# Design review: a minibinder against the myosin-XV MyTH4 domain

The binder covered a largely helical surface of the MyTH4 domain of human unconventional myosin-XV, where a patch of aliphatic and aromatic side chains is bordered by lysines and arginines. All structures and binding effects described here were inferred by computation, not observed in experiments.

Target sequence: MLTVPLRTPLTQLPAEHHAEAVSIFKLILRFMGDPHLHGARENIFGNYIVQKGLAVPELRDEILAQLANQVWHNHNAHNAERGWLLLAACLSGFAPSPCFNKYLLKFVSDYGRNGFQAVCQHRLMQAMGRAQQQGSGAARTLPPTQLEWTATY

Starting binder, 82 residues: PSEEEKRKRRVFDALDELQLKLAEVKDKKTAEKVFEDNKEVMETIKENEGDVYEQFMKLKEEPTLKNMTKLIDLIFRALADL

Initially, binder helix 5 lay across target L27, I44, F45 and Y48, with salt bridges to K26 and K52. Binder helix 1 reached target R41 and F45. Each mutant was made from, and compared with, the best design so far, called the reference.

## 1. Q19R/A23D/D81E

Binder Q19 grazed target I44, binder A23 had no lasting contact, and binder D81 paired with target K26. Were the binder to take on Q19R/A23D/D81E, the prediction ran, binding would hardly change. The starting design remained the reference.

R19 settled against target I44, D23 stayed unengaged, and E81 kept the salt bridge. Exchanging one acid for another probably preserved what the lysine needed.

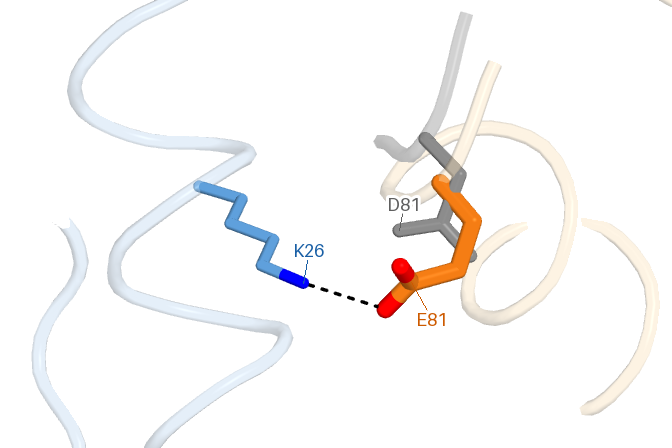
D81E beside target K26, with the old side chain in gray, the new one in orange and the target residue in blue. Only one of the repeated predictions is pictured each time, with dashes for its possible hydrogen bonds; the text follows the consensus of the predictions, so the two can differ.

## 2. D16Q/F76I/R77Y

Binder D16 paired with target R41, F76 rested on target L27, I44, F45 and Y48, and R77 brushed target S23. Carrying D16Q/F76I/R77Y, the binder was predicted to bind far worse than the reference, and the mutant was dropped.

Q16 hydrogen-bonded to target R41 and Y77 met target S23 and L27, but I76 fell short of target F45. Binder F12 also lost that ring, and A80 left target K26 and L27. Poorer central packing was a plausible cause, though no replacement was isolated.

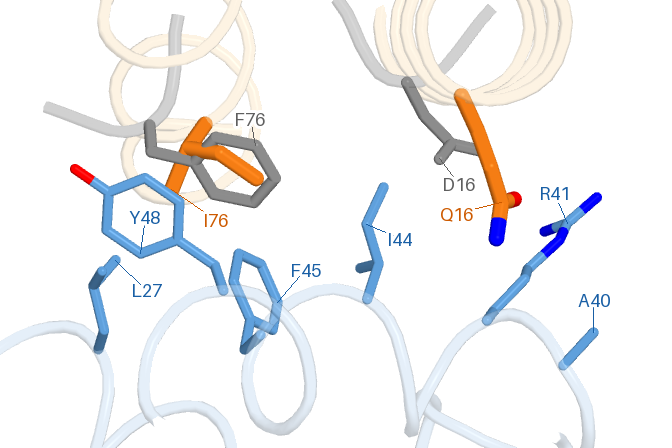
F76I and D16Q among target L27, R41, I44, F45 and Y48.

## 3. L79I/A80H/D81E

Binder L79 touched target F45, A80 sat against target K26 and L27, and D81 paired with that lysine. In brief, the forecast for L79I/A80H/D81E was much worse, so the reference stood.

The binder could not be placed reliably, leaving no contacts to interpret. Histidine may have been too bulky for the alanine's site.

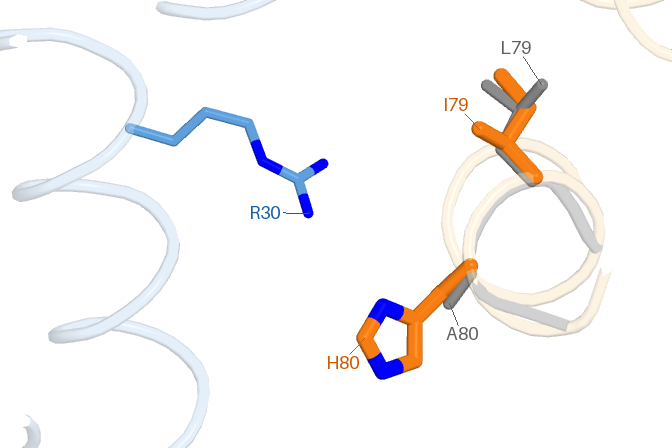
A80H and L79I near target R30, with the old binder overlaid on the new pose.

## 4. F12Y/F76V/A80Y

Binder F12 touched target F45, F76 covered the hydrophobic patch, and A80 adjoined target K26 and L27. Adopting F12Y/F76V/A80Y would, by computation, have brought a large loss of binding, and the mutant was discarded.

No trustworthy arrangement emerged. Shrinking position 76 while enlarging position 80 may have spoiled the fit of helix 5.

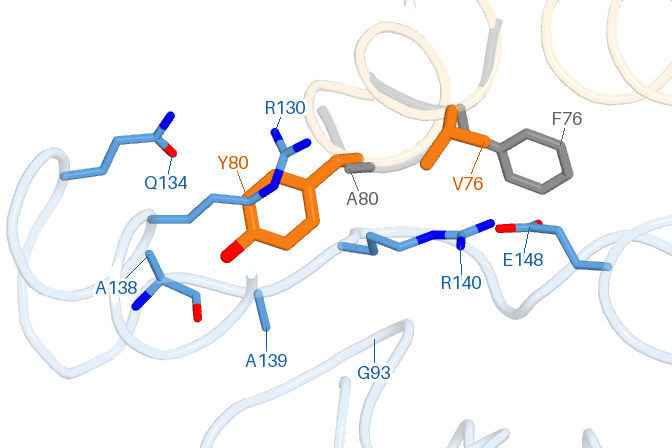
A80Y and F76V near target R130, Q134 and R140, with the old binder overlaid on the new pose.

## 5. F12M/E36K/D81E

Binder F12 leaned on target F45, binder E36 in helix 2 had no steady partner, and D81 paired with target K26. With F12M/E36K/D81E, the binder was expected to bind better, and it became the reference.

The pose shifted. M12 lay against target R30, and binder R9 reached target D34 and H36, despite nearing the like charge of R30. Binder D16 lost its salt bridge to target R41, while binder K36 stayed free and E81 kept its pairing. Flexible methionine may have let helix 1 resettle, but this mutant alone could not assign credit.

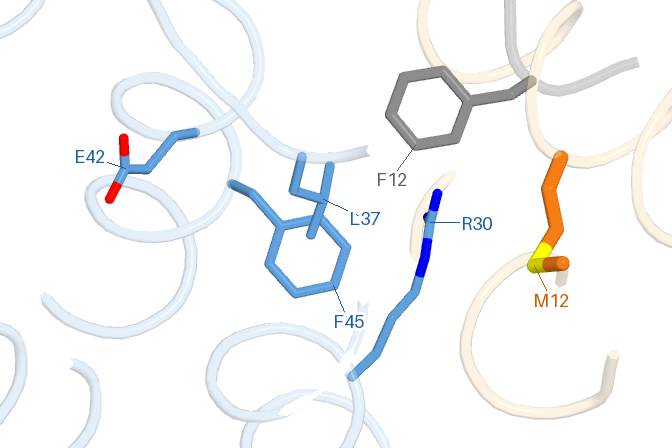
F12M with target R30, L37, E42 and F45.

## 6. R9Q/M12F/F76M

Binder R9 engaged target D34 and H36, M12 touched target R30, and F76 lay on target L27, F45 and Y48. The computed verdict on R9Q/M12F/F76M was far worse, and none of it was kept.

Q9 lost the loop contacts, although F12 still met target R30 and M76 spanned the hydrophobic patch. Removing the charge at 9 and the ring at 76 could both have mattered, as could the added bulk at 12.

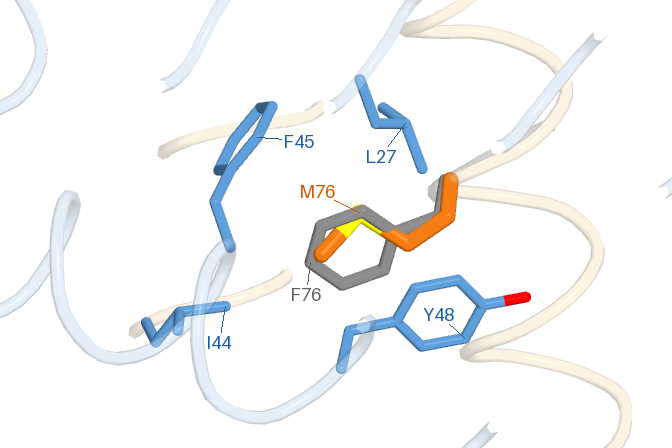
F76M against target L27, I44, F45 and Y48.

## 7. M12F

Binder M12 rested on target R30. Were the binder to revert through M12F alone, the modelled result would be a loss of binding. Methionine stayed.

F12 touched target R30 and F45, and binder D16 regained its salt bridge to target R41, but binder R9 lost target D34 and H36. This reversal tied at least part of the gain in mutant 5 to methionine, perhaps because it allowed R9 to reach the target loop.

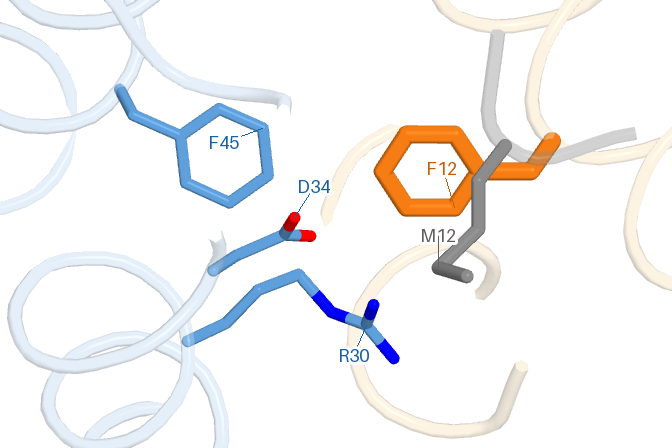
M12F beside target R30, D34 and F45.

## 8. I72V

Binder I72 sat against target Y48. Carrying I72V, the binder was predicted to bind slightly better, and the replacement entered the reference.

V72 touched the same tyrosine, so the contacts did not explain the gain. The shorter side chain may have fitted a little more easily.

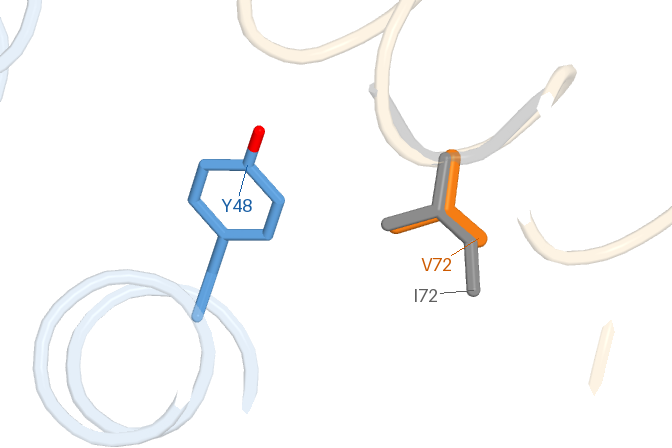
I72V next to target Y48.

## 9. D13Q/L20I/D73F

Binder D13 skimmed target R41, and binder L20 lightly touched target A40, R41 and I44. D73 hydrogen-bonded to target Y48 and paired with target K52. Summed up, the prediction for D13Q/L20I/D73F was far worse, leaving the reference unchanged.

The binder's placement was uncertain. Phenylalanine could supply neither polar bond of D73, a likely cost that was not separated from the other replacements.

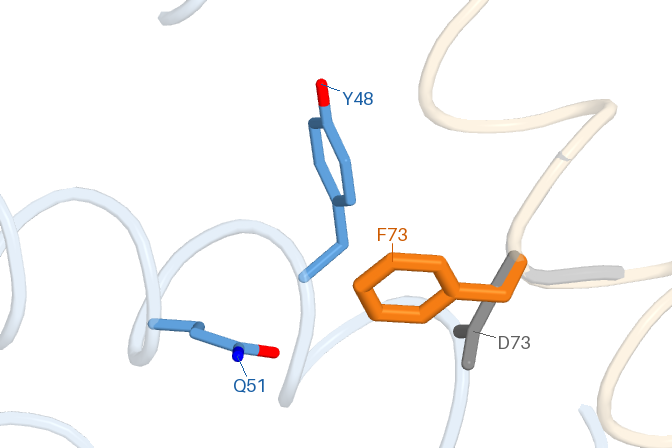
D73F near target Y48 and Q51, with the old binder overlaid on the new pose.

## 10. D16V/Q19R/L20M

Binder D16 paired with target R30 and leaned on R41, Q19 touched target I44, and binder L20 only grazed the surface. Taking on D16V/Q19R/L20M gave a slight improvement in predicted binding, and all three were carried forward.

V16 nestled against target R41 and F45, while binder R19, M20 and F76 met target I44. Binder D13 took over from E17 as the partner of target R41, and the L79 backbone hydrogen-bonded to target R30. Broader nonpolar coverage may have just outweighed the lost D16 salt bridge.

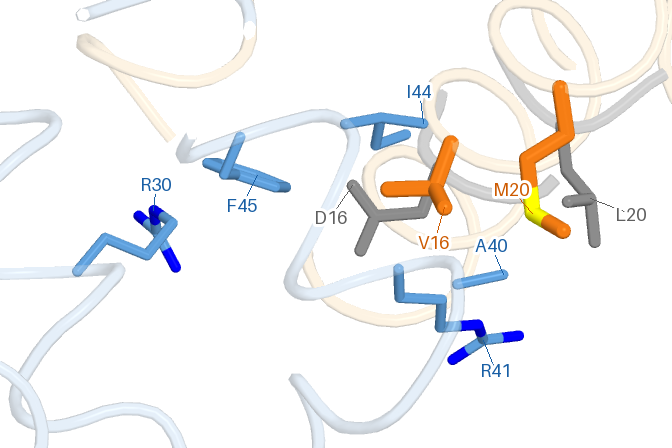
D16V and L20M among target R30, A40, R41, I44 and F45.

## 11. R9Y/D13Y/F76M

Binder R9 engaged target D34 and H36, D13 paired with target R41, and F76 covered the hydrophobic patch. Bearing R9Y/D13Y/F76M, the binder was computed to bind worse than the reference and was set aside.

Both tyrosines met target H36, Y9 with a hydrogen bond, but neither could keep its predecessor's salt bridge. M76 retained the ring's neighbors, as in mutant 6, suggesting that touching the same residues need not mean fitting them equally well.

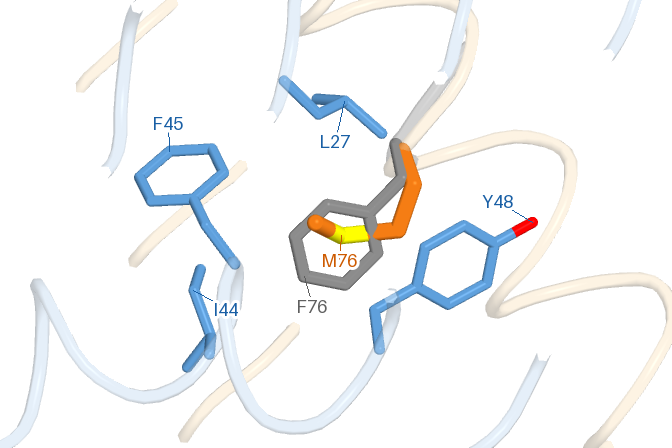
F76M surrounded by target L27, I44, F45 and Y48.

## 12. D13K/A80T/E81W

Binder D13 and E81 paired with target R41 and K26 respectively, and A80 abutted target K26 and L27. In short, D13K/A80T/E81W was modelled as much worse and went no further.

K13 turned to target H36, T80 touched target S23 and L27, and W81 found no stable partner. Binder R9, M12 and L79 also lost contacts. Removing acids that faced basic target residues probably contributed.

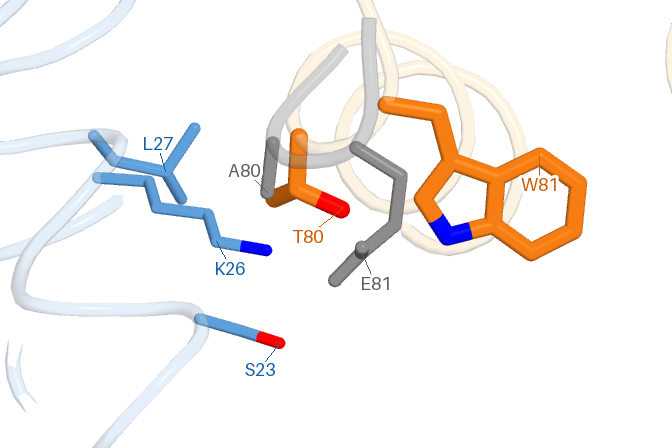
A80T and E81W beside target S23, K26 and L27.

## 13. M12W/R77N/E81D

Binder M12 lay on target R30, R77 brushed target E20, and E81 paired with target K26. Had the binder adopted M12W/R77N/E81D, the expected result would have been weaker binding. The reference held.

W12 spread over target R30, L37 and F45, N77 hydrogen-bonded to target S23, and D81 kept the pairing. However, binder R9 and D13 lost their salt bridges, and V16 left target F45. As with phenylalanine, a ring at 12 seemed to gain contacts at its neighbors' expense.

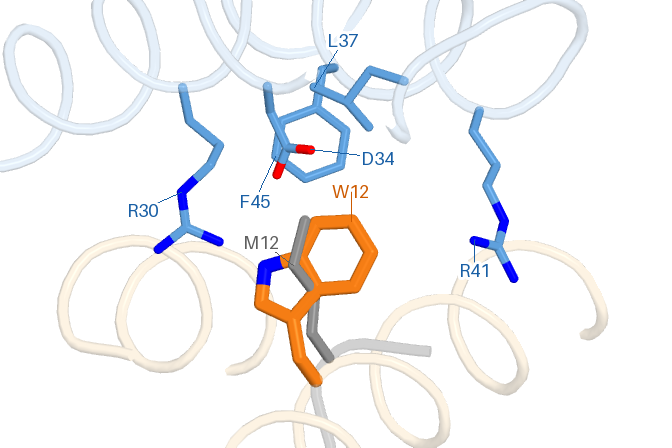
M12W among target R30, D34, L37, R41 and F45.

## 14. A80S

Binder A80 touched target K26 and L27. Carrying A80S, the binder was predicted to bind much like the reference, so alanine remained.

S80 kept those contacts and hydrogen-bonded to target S23, while binder M20 lost target I44 and L79 lost its bond to target R30. Serine was apparently small enough to fit, with gains and losses roughly balancing.

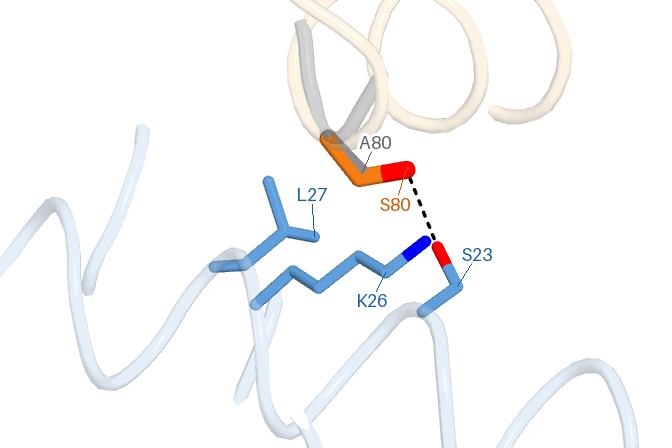
A80S with target S23, K26 and L27.

## The final design and what the target wanted

The best design was mutant 10, carrying F12M/D16V/Q19R/L20M/E36K/I72V/D81E relative to the start. Its predicted binding was far better than the starting binder's, and its interface was modelled with confidence.

Final binder: PSEEEKRKRRVMDALVELRMKLAEVKDKKTAEKVFKDNKEVMETIKENEGDVYEQFMKLKEEPTLKNMTKLVDLIFRALAEL

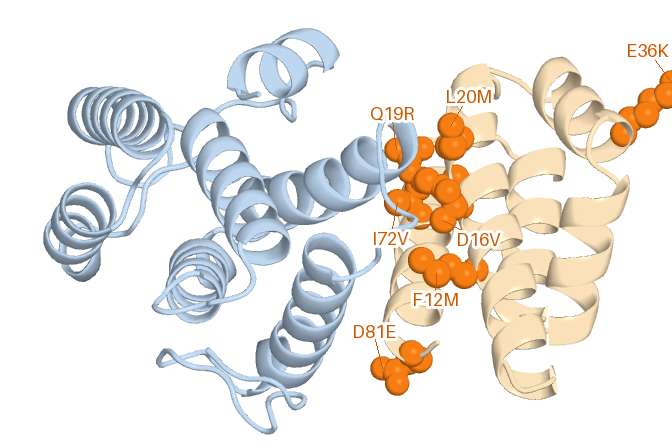
The final complex, with the target in pale blue, the binder in pale orange and the side chains changed from the start as orange spheres.

The predictions favored a nonpolar center with a charge-matched rim. On binder helix 5, that meant phenylalanine at 76 over target L27, I44, F45 and Y48, flanked by valine at 72, leucine at 79 and a small alanine or serine at 80. On helix 1, they favored flexible methionine at 12 against target R30 and, slightly and as a group, V16, R19 and M20 around target I44 and F45. At the rim, binder acids at 13, 73 and 81 met target R41, K52 and K26 respectively, and binder R9 met target D34.

The predictions argued against an aromatic residue at binder position 12, most directly phenylalanine. They also disfavored replacing F76, enlarging position 80 beyond serine, and removing the rim charges, although these warnings all came from mutants with several replacements.